The target was an archaeal pyridoxamine 5'-phosphate oxidase putative domain-containing protein.

Target sequence: MATSEIILEEAPYLNLTTKGRRTGLSRTVELWFAFEDGKLFFLAHENSNWWKDLGKTPRVEIEVGEILFEGTGNLIQEQLEHVFNLFRRKYGDDQVSRWYGGHRSNRRVVAVELGKVLGKRPSEKMRPIELAA

Starting nanobody, numbered sequentially along the chain: QVQLQESGGGSVQAGGSLKLSCAASGRTSGIYFMGWFRQAPGQDREFVATIERDGGAYYADSVKGRFTISRDNAKNTGYLQMNSLKPEDTAVYYCAASENLDPGGPNFFQYWGQGTQVTVSS

Predicted starting complex, target first:
């Protein structure tokens, strides 16, 4: 759908909801992402819980703009350089250097295949993170 | 659950130096990023510097080479050494901290100090 593709390409961040691997409780994190060919791509610090939780329970929820999607996550470490290039194109070299710098080996790469729309919610205005200002 | 308190602000002549401190208290063991931001009257808050738990530091271009961010993890305290100060560095400086390891939305920095004034005279 053209409207959802525009949101997916332009939104500065999204909410990812995973199920905690120890607790079973839902957790939601605000994340940078890139969108390409119907997939969402993420770069995770190796110590972040959300990618580990996704590894155990691949079914996730994605909220971007006013749209809630079902998604299925997968670890795709072999695409590390490609995903970094996607992030540089979206967020710029300075931001990628700031957050991901010389520690590329401590990043994990996640793709999420989007599934059905679960609903629409009144969206709050999305803002870039304060570091981007 | 985490409180941040800045200190070390004040007035200085152009070319001078100041060192800001940010003491963290409460449940501080989860803090991964510490950072400094500044806001001049009528302007948006501006990024100054961040530092990771392991010491990796990043600076805004406008302060690179003049400011040095550091932290003492045993004391749960961050520092900003500001040298060669210019009138355009005049602002309220805010300490910030985050338990988040990955950039995302506007809530990345979870904890903020009250701010400390830095005034640089010509």
């Amino acid at each position: 759908m053209a409207t959802s593709e525009i949101i997916l390409e332009e939104a500065p961040y999204l909410n990812l909801t995973t199920k905690g691997r120890r607790t079973g409780l839902s957790r939601t994190v605000e994340l940078w992402f890139a969108f390409e060919d119907g997939k969402l791509f993420f770069l995770a610090h190796e110590n972040s819980n959300w990618w580990k939780d996704l590894g155990k329970t691949p079914r996730v929820e994605i909220e971007v703009g006013e749209i809630l999607f079902e998604g299925t996550g997968n670890l795709i470490q072999e695409q590390l350089e490609h995903v970094f290039n996607l992030f540089r194109r979206k967020y710029g070299d300075d931001q990628v250097s700031r957050w991901y710098g010389g520690h590329r080996s401590n990043r994990r790469v996640v793709a999420v295949e989007l599934g059905k729309v679960l609903g629409k919610r009144p969206s709050e205005k999305m803002r870039p993170i304060e570091l981007a200002a | 659950q985490v409180q941040l308190q800045e200190s070390g602000g004040g007035s200085v002549q152009a070319g001078g130096s100041l060192k800001l401190s940010c003491a963290a208290s409460g449940r501080t063991s989860g803090i991964y990023f510490m950072g400094w931001f500044r806001q001049a009257p009528g302007q948006d808050r501006e990024f100054v510097a961040t530092i990771e738990r392991d010491g990796g530091a990043y600076y805004a271009d406008s302060v690179k080479g003049r400011f040095t961010i550091s932290r003492d993890n045993a004391k749960n305290t961050g520092y900003l050494q500001m040298n060669s100060l210019k009138p355009e560095d005049t602002a309220v400086y805010y300490c910030a901290a985050s338990e988040n390891l990955d950039p995302g939305g506007p809530n990345f920095f979870q904890y903020w100090g009250q701010g400390t004034q830095v005034t640089v005279s010509s």

All structures and binding effects described here were computed, not measured.

## Step 1: G105K

The first mutation put lysine in place of the binder's G105, a CDR3 residue whose backbone hydrogen-bonded to target E30. Computed binding went down, so the starting nanobody remained the parent sequence. The lysine only grazed E30, the binder shifted, and its P103 and G104 lost their backbone hydrogen bonds to target W32. The loop probably had little room for a side chain here.

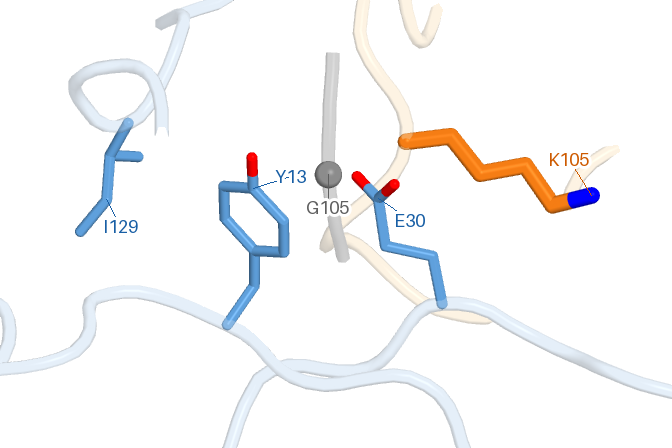
G105K near target Y13, E30 and I129, with the old side chain in gray, the new one in orange and target residues in blue. The close-ups each come from a single predicted structure, whose polar contacts are dashed; a bond that most other predictions lack is treated as absent in the text.

## Step 2: F33Y

In CDR1, F33 rested against target W99. Changing it to tyrosine was computed to be favorable, and F33Y entered the parent sequence. The ring stayed on W99, while binder G104 gained a backbone hydrogen bond with target I129. The added hydroxyl had no evident partner, so its benefit may have been indirect.

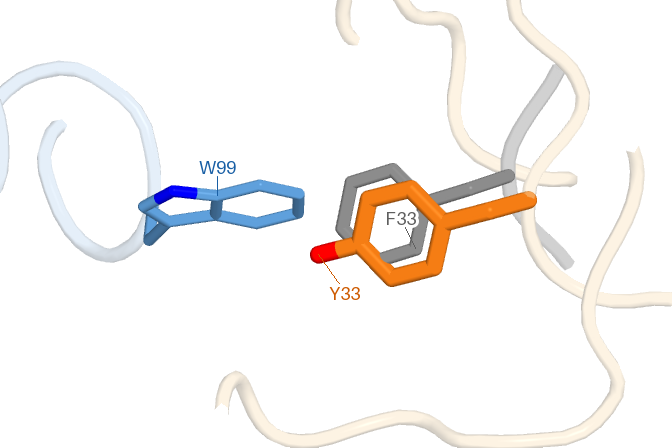
F33Y beside target W99.

## Step 3: Y33A

Alanine at the same position removed the ring that met target W99. This variant was a poorer predicted binder, and tyrosine was kept. A33 made no lasting contact, suggesting that a large side chain such as phenylalanine or tyrosine was needed to reach the tryptophan.

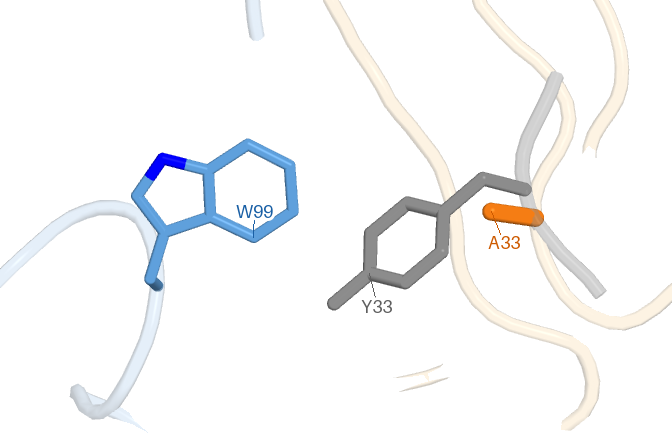
Y33A beside target W99.

## Step 4: G104R

Arginine replaced G104 of CDR3, whose backbone hydrogen-bonded to target W32 and I129. The mutation was expected to reduce affinity and was dropped. R104 formed a salt bridge with target E30, but the binder moved, the I129 bond disappeared, and binder N107 lost its hydrogen bonds to E30. The new charge pair apparently displaced more than it supplied.

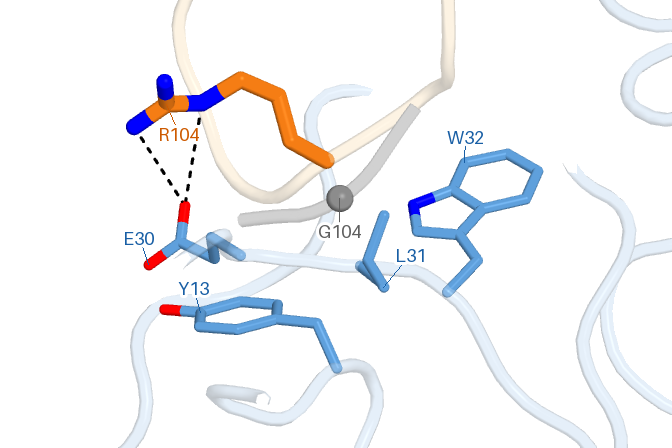
G104R with target Y13, E30, L31 and W32.

## Step 5: G105E

Binder G105, now in light contact with target Y13, E30, R127 and I129, was changed to glutamate. Computed binding fell sharply, and glycine stayed. The glutamate merely brushed E30, and in the altered pose binder G104 lost its bonds to target W32 and I129. Repulsion from E30 may have contributed, but the loss with lysine also pointed to a need for glycine's small size or flexibility.

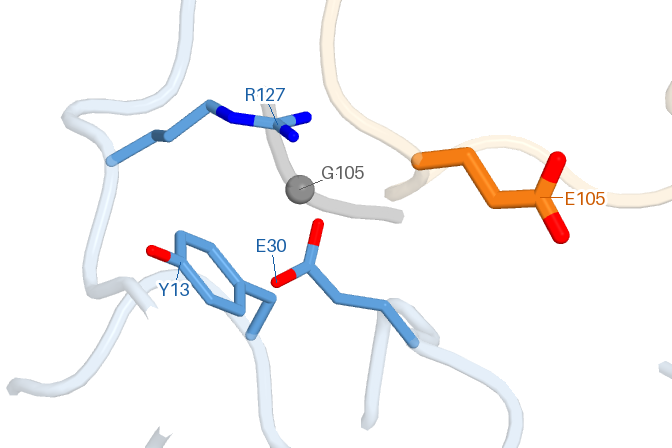
G105E near target Y13, E30 and R127.

## Step 6: E52R

This mutation reversed the charge of E52, a CDR2 residue without a consistent target contact. Predicted binding was essentially unchanged, and the parent sequence kept glutamate. R52 scarcely reached target R98, so the position was probably too peripheral for its charge to matter much.

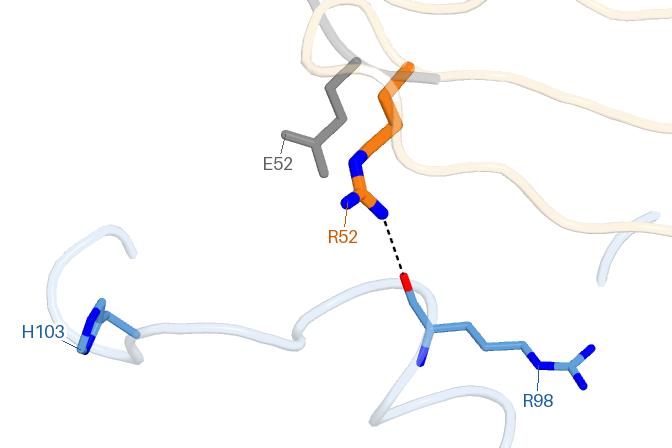
E52R near target R98 and H103.

## Step 7: G105P/N107F

Two CDR3 residues changed together: the lightly contacting G105, and N107, which lay against target E30 and hydrogen-bonded to it. The pair was computed to be strongly unfavorable and was discarded. In a shifted pose, proline made only glancing contacts, while phenylalanine lay on target R127 without bonding to E30. Either a stiffened backbone or the loss of the asparagine amide could have been responsible.

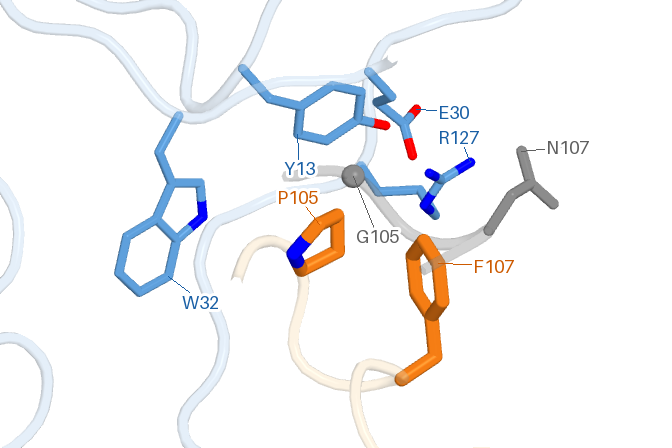
G105P/N107F with target Y13, E30, W32 and R127.

## Step 8: G56S/Y58W

In CDR2, serine replaced G56, which had no regular partner, and tryptophan replaced Y58, which leaned on target R98. Computed binding went up, and both mutations joined the parent sequence. S56 likewise found no partner, and W58 stayed on R98. The broader indole ring may have covered the arginine better, although neither mutation was tested alone.

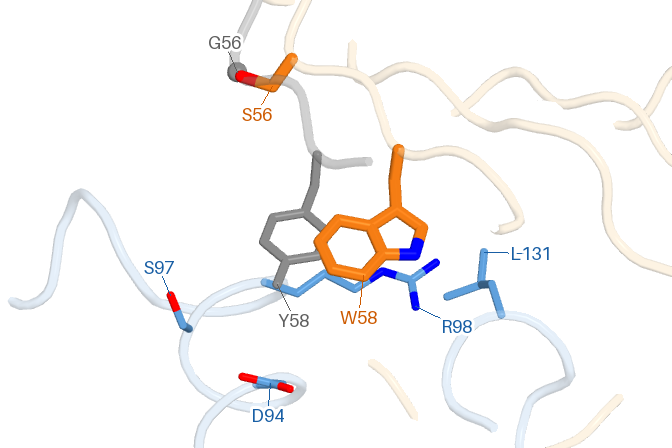
G56S/Y58W with target D94, S97, R98 and L131.

## Step 9: G104R

G104R was tried again in the updated parent sequence, where the glycine still bonded to target W32 and I129. The result was a much poorer predicted binder and was not kept. Once more the pose changed, and arginine paired with target E30 at the expense of binder N107. The repetition supported the idea that the two residues competed for one carboxylate.

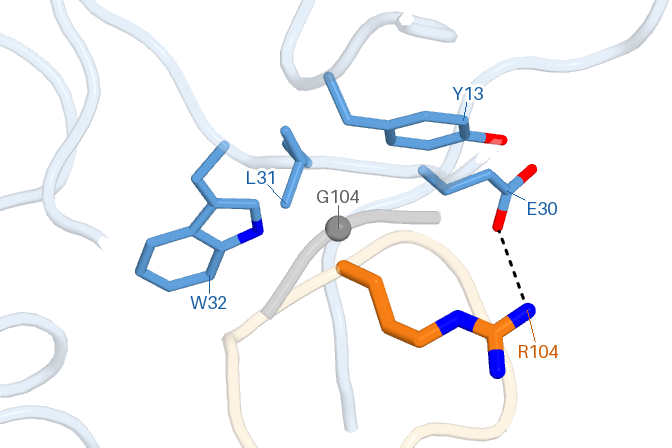
G104R among target Y13, E30, L31 and W32.

## Step 10: D102P

Proline replaced D102 of CDR3, which nestled against target A44 and H45 and hydrogen-bonded to S48, W50 and the H45 backbone. The change was expected to reduce affinity greatly, and aspartate was retained. The variant could not be placed reliably on the target, so its contacts were unknown. Proline lacks a carboxylate to accept those hydrogen bonds, and it may also have distorted the loop.

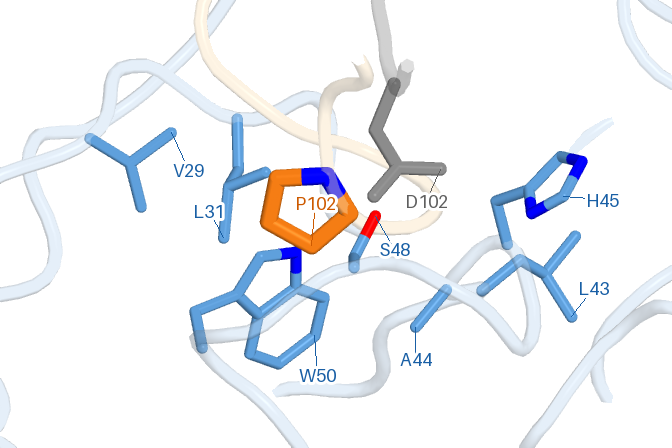
D102P, with the variant laid onto the earlier pose, near target A44, H45, S48 and W50.

## Step 11: P106I

P106 of CDR3, seated against target Y13, became isoleucine. Computed binding dropped steeply, leaving the parent sequence as it was. I106 only skimmed target E130, and the repositioned binder lost backbone hydrogen bonds to target I129 and E30. Proline probably both fitted the aromatic ring and held the loop in shape, which hydrophobicity alone could not replace.

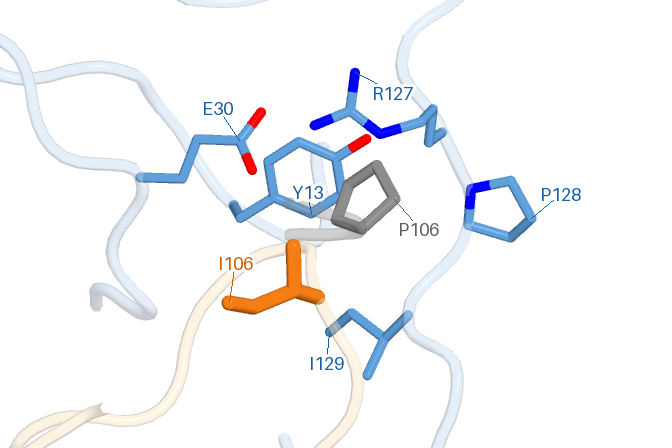
P106I with target Y13, E30, R127, P128 and I129.

## Step 12: N107P/F108R

This CDR3 pair replaced N107, bonded to target E30, and F108, which lay against target W99 and I129. It was computed to be highly unfavorable and was set aside. The binder settled differently, with P107 on W99 and R108 touching target Y13 and forming a salt bridge with E30. Binder P103 lost its packing against target W32 and Y100, so the rearrangement likely cost more than the salt bridge returned.

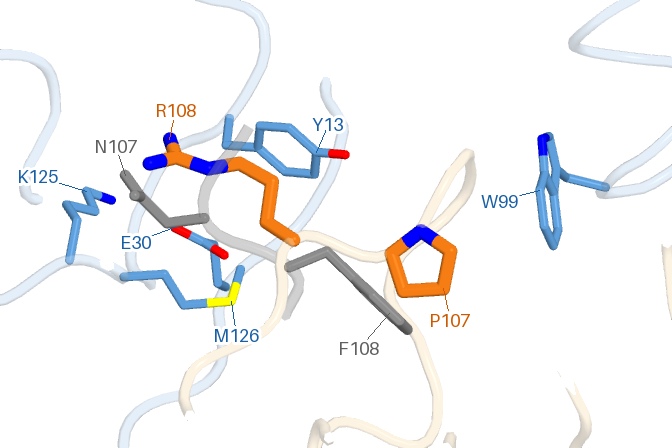
N107P/F108R, with the old binder laid onto the new pose, near target Y13, E30 and W99.

## Step 13: Y32Q/W58Y

Glutamine replaced Y32 of CDR1, then without a stable target contact, while binder W58, on target R98, reverted to tyrosine. Predicted binding declined, and neither mutation was kept. Q32 found no partner and Y58 still met R98, so the contacts did not explain the loss. A preference for tryptophan at position 58 would fit step 8, but Y32Q could also have mattered.

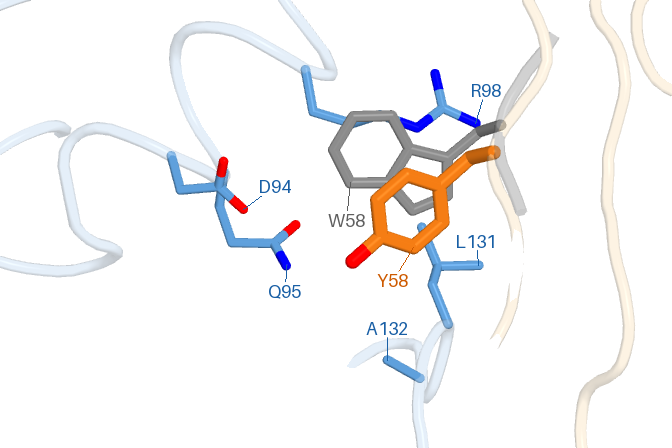
W58Y with target D94, Q95, R98, L131 and A132.

## Step 14: D102E/N107Q

Two binder side chains each grew by one methylene: D102, bonded to target H45, S48 and W50, and N107, bonded to target E30. The variant was a far poorer predicted binder and was rejected. E102 kept the H45 and W50 bonds and formed a salt bridge with target R107, but lost S48, while Q107 let go of E30. At one or both sites, length evidently mattered even with the functional group preserved.

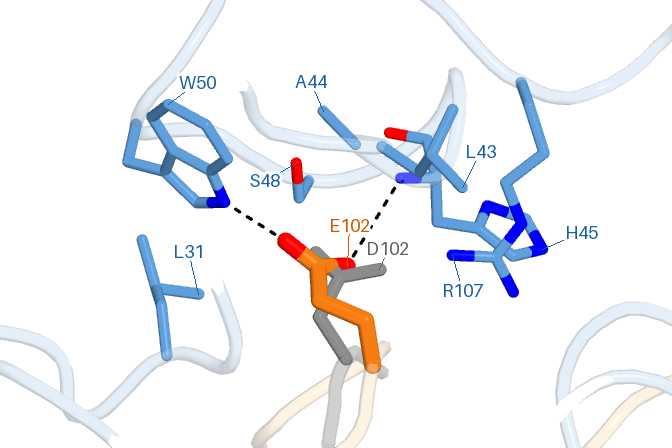
D102E among target L31, A44, H45, S48, W50 and R107.

## Step 15: W58S/N107V

Serine replaced binder W58, which covered target R98, and valine replaced binder N107, the partner of target E30. A large loss of affinity was expected, so the parent sequence stood. Both new residues made only faint contacts, and binder Y33 came away from target W99. Losing the aromatic surface, the hydrogen bonds or both plausibly accounted for the drop.

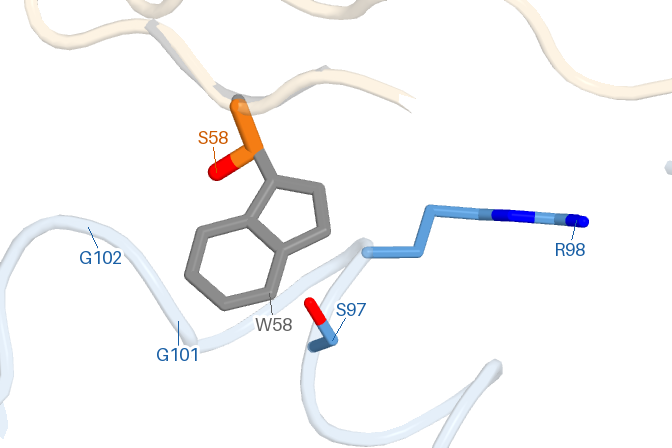
W58S, with the old binder laid onto the new pose, near target S97, R98, G101 and G102.

## Step 16: F109L

F109 of CDR3, which rested on target L131, was changed to leucine. The mutation was expected to enhance affinity and was carried forward. The binder shifted, bringing L109 against target W99. Binder Y33 gained a hydrogen bond to the W99 backbone, and binder F47 and T50 met target R98. The smaller side chain may have allowed a closer fit on this helix, outweighing the backbone bonds lost to target I129 and E30.

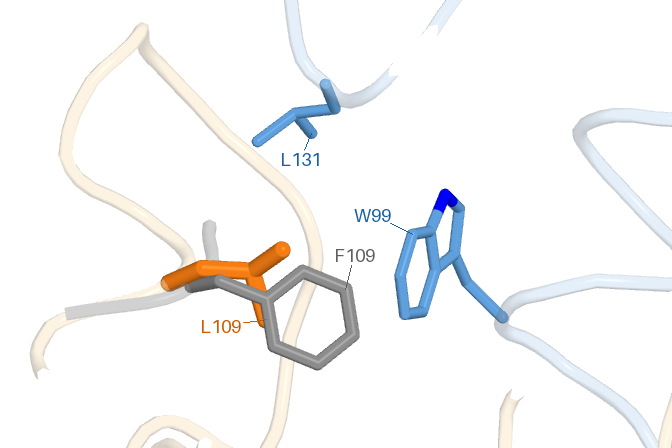
F109L, with the old binder laid onto the new pose, near target W99 and L131.

## Step 17: Y32R

Binder Y32, which now lay against target H45 and hydrogen-bonded to it, became arginine. Computed binding went down sharply, and tyrosine was kept. R32 made both kinds of contact with H45, though binder T50 lost touch with target W99. These small differences did not explain so large an effect.

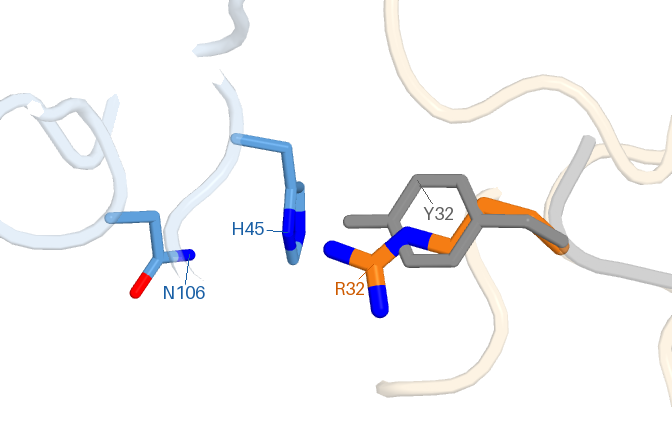
Y32R near target H45 and N106.

## What the predictions favored

The best design came from step 16. It carried F33Y/G56S/Y58W/F109L and was a far better predicted binder than the starting nanobody, with a confidently modelled interface.

Final sequence: QVQLQESGGGSVQAGGSLKLSCAASGRTSGIYYMGWFRQAPGQDREFVATIERDGSAWYADSVKGRFTISRDNAKNTGYLQMNSLKPEDTAVYYCAASENLDPGGPNFLQYWGQGTQVTVSS

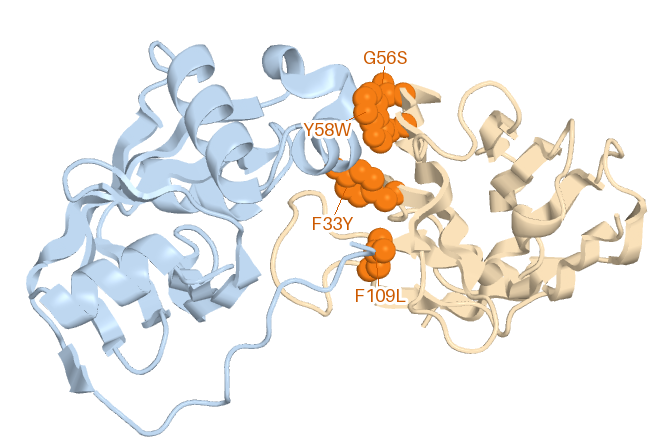
The final complex, with the target in pale blue, the binder in pale orange and side chains that differ from the start as orange spheres.

The predictions favored preserving the center of CDR3. There the short carboxylate of D102 engaged target H45, S48, W50 and R107, while binder L101 lay on target H45 and N47. Binder P103 fitted against target W32, W99 and Y100, and binder P106 against target Y13 and R127, with glycines preferred at 104 and 105. Asparagine was the safer choice at 107, although it was never changed alone and was not among the final contacts.

Around this loop, the models favored aromatic and hydrophobic side chains facing the target helix that bears R98 and W99: tyrosine at binder position 33, leucine at 109 and probably tryptophan at 58, supported by F47, T50 and F108. Beside target H45, tyrosine was strongly preferred to arginine at binder position 32.

The predictions disfavored removing the ring at 33, adding side chains to the two loop glycines, and replacing D102 or P106. They also argued against reaching for target E30 with arginine, since each such salt bridge came with lost contacts and lower computed binding.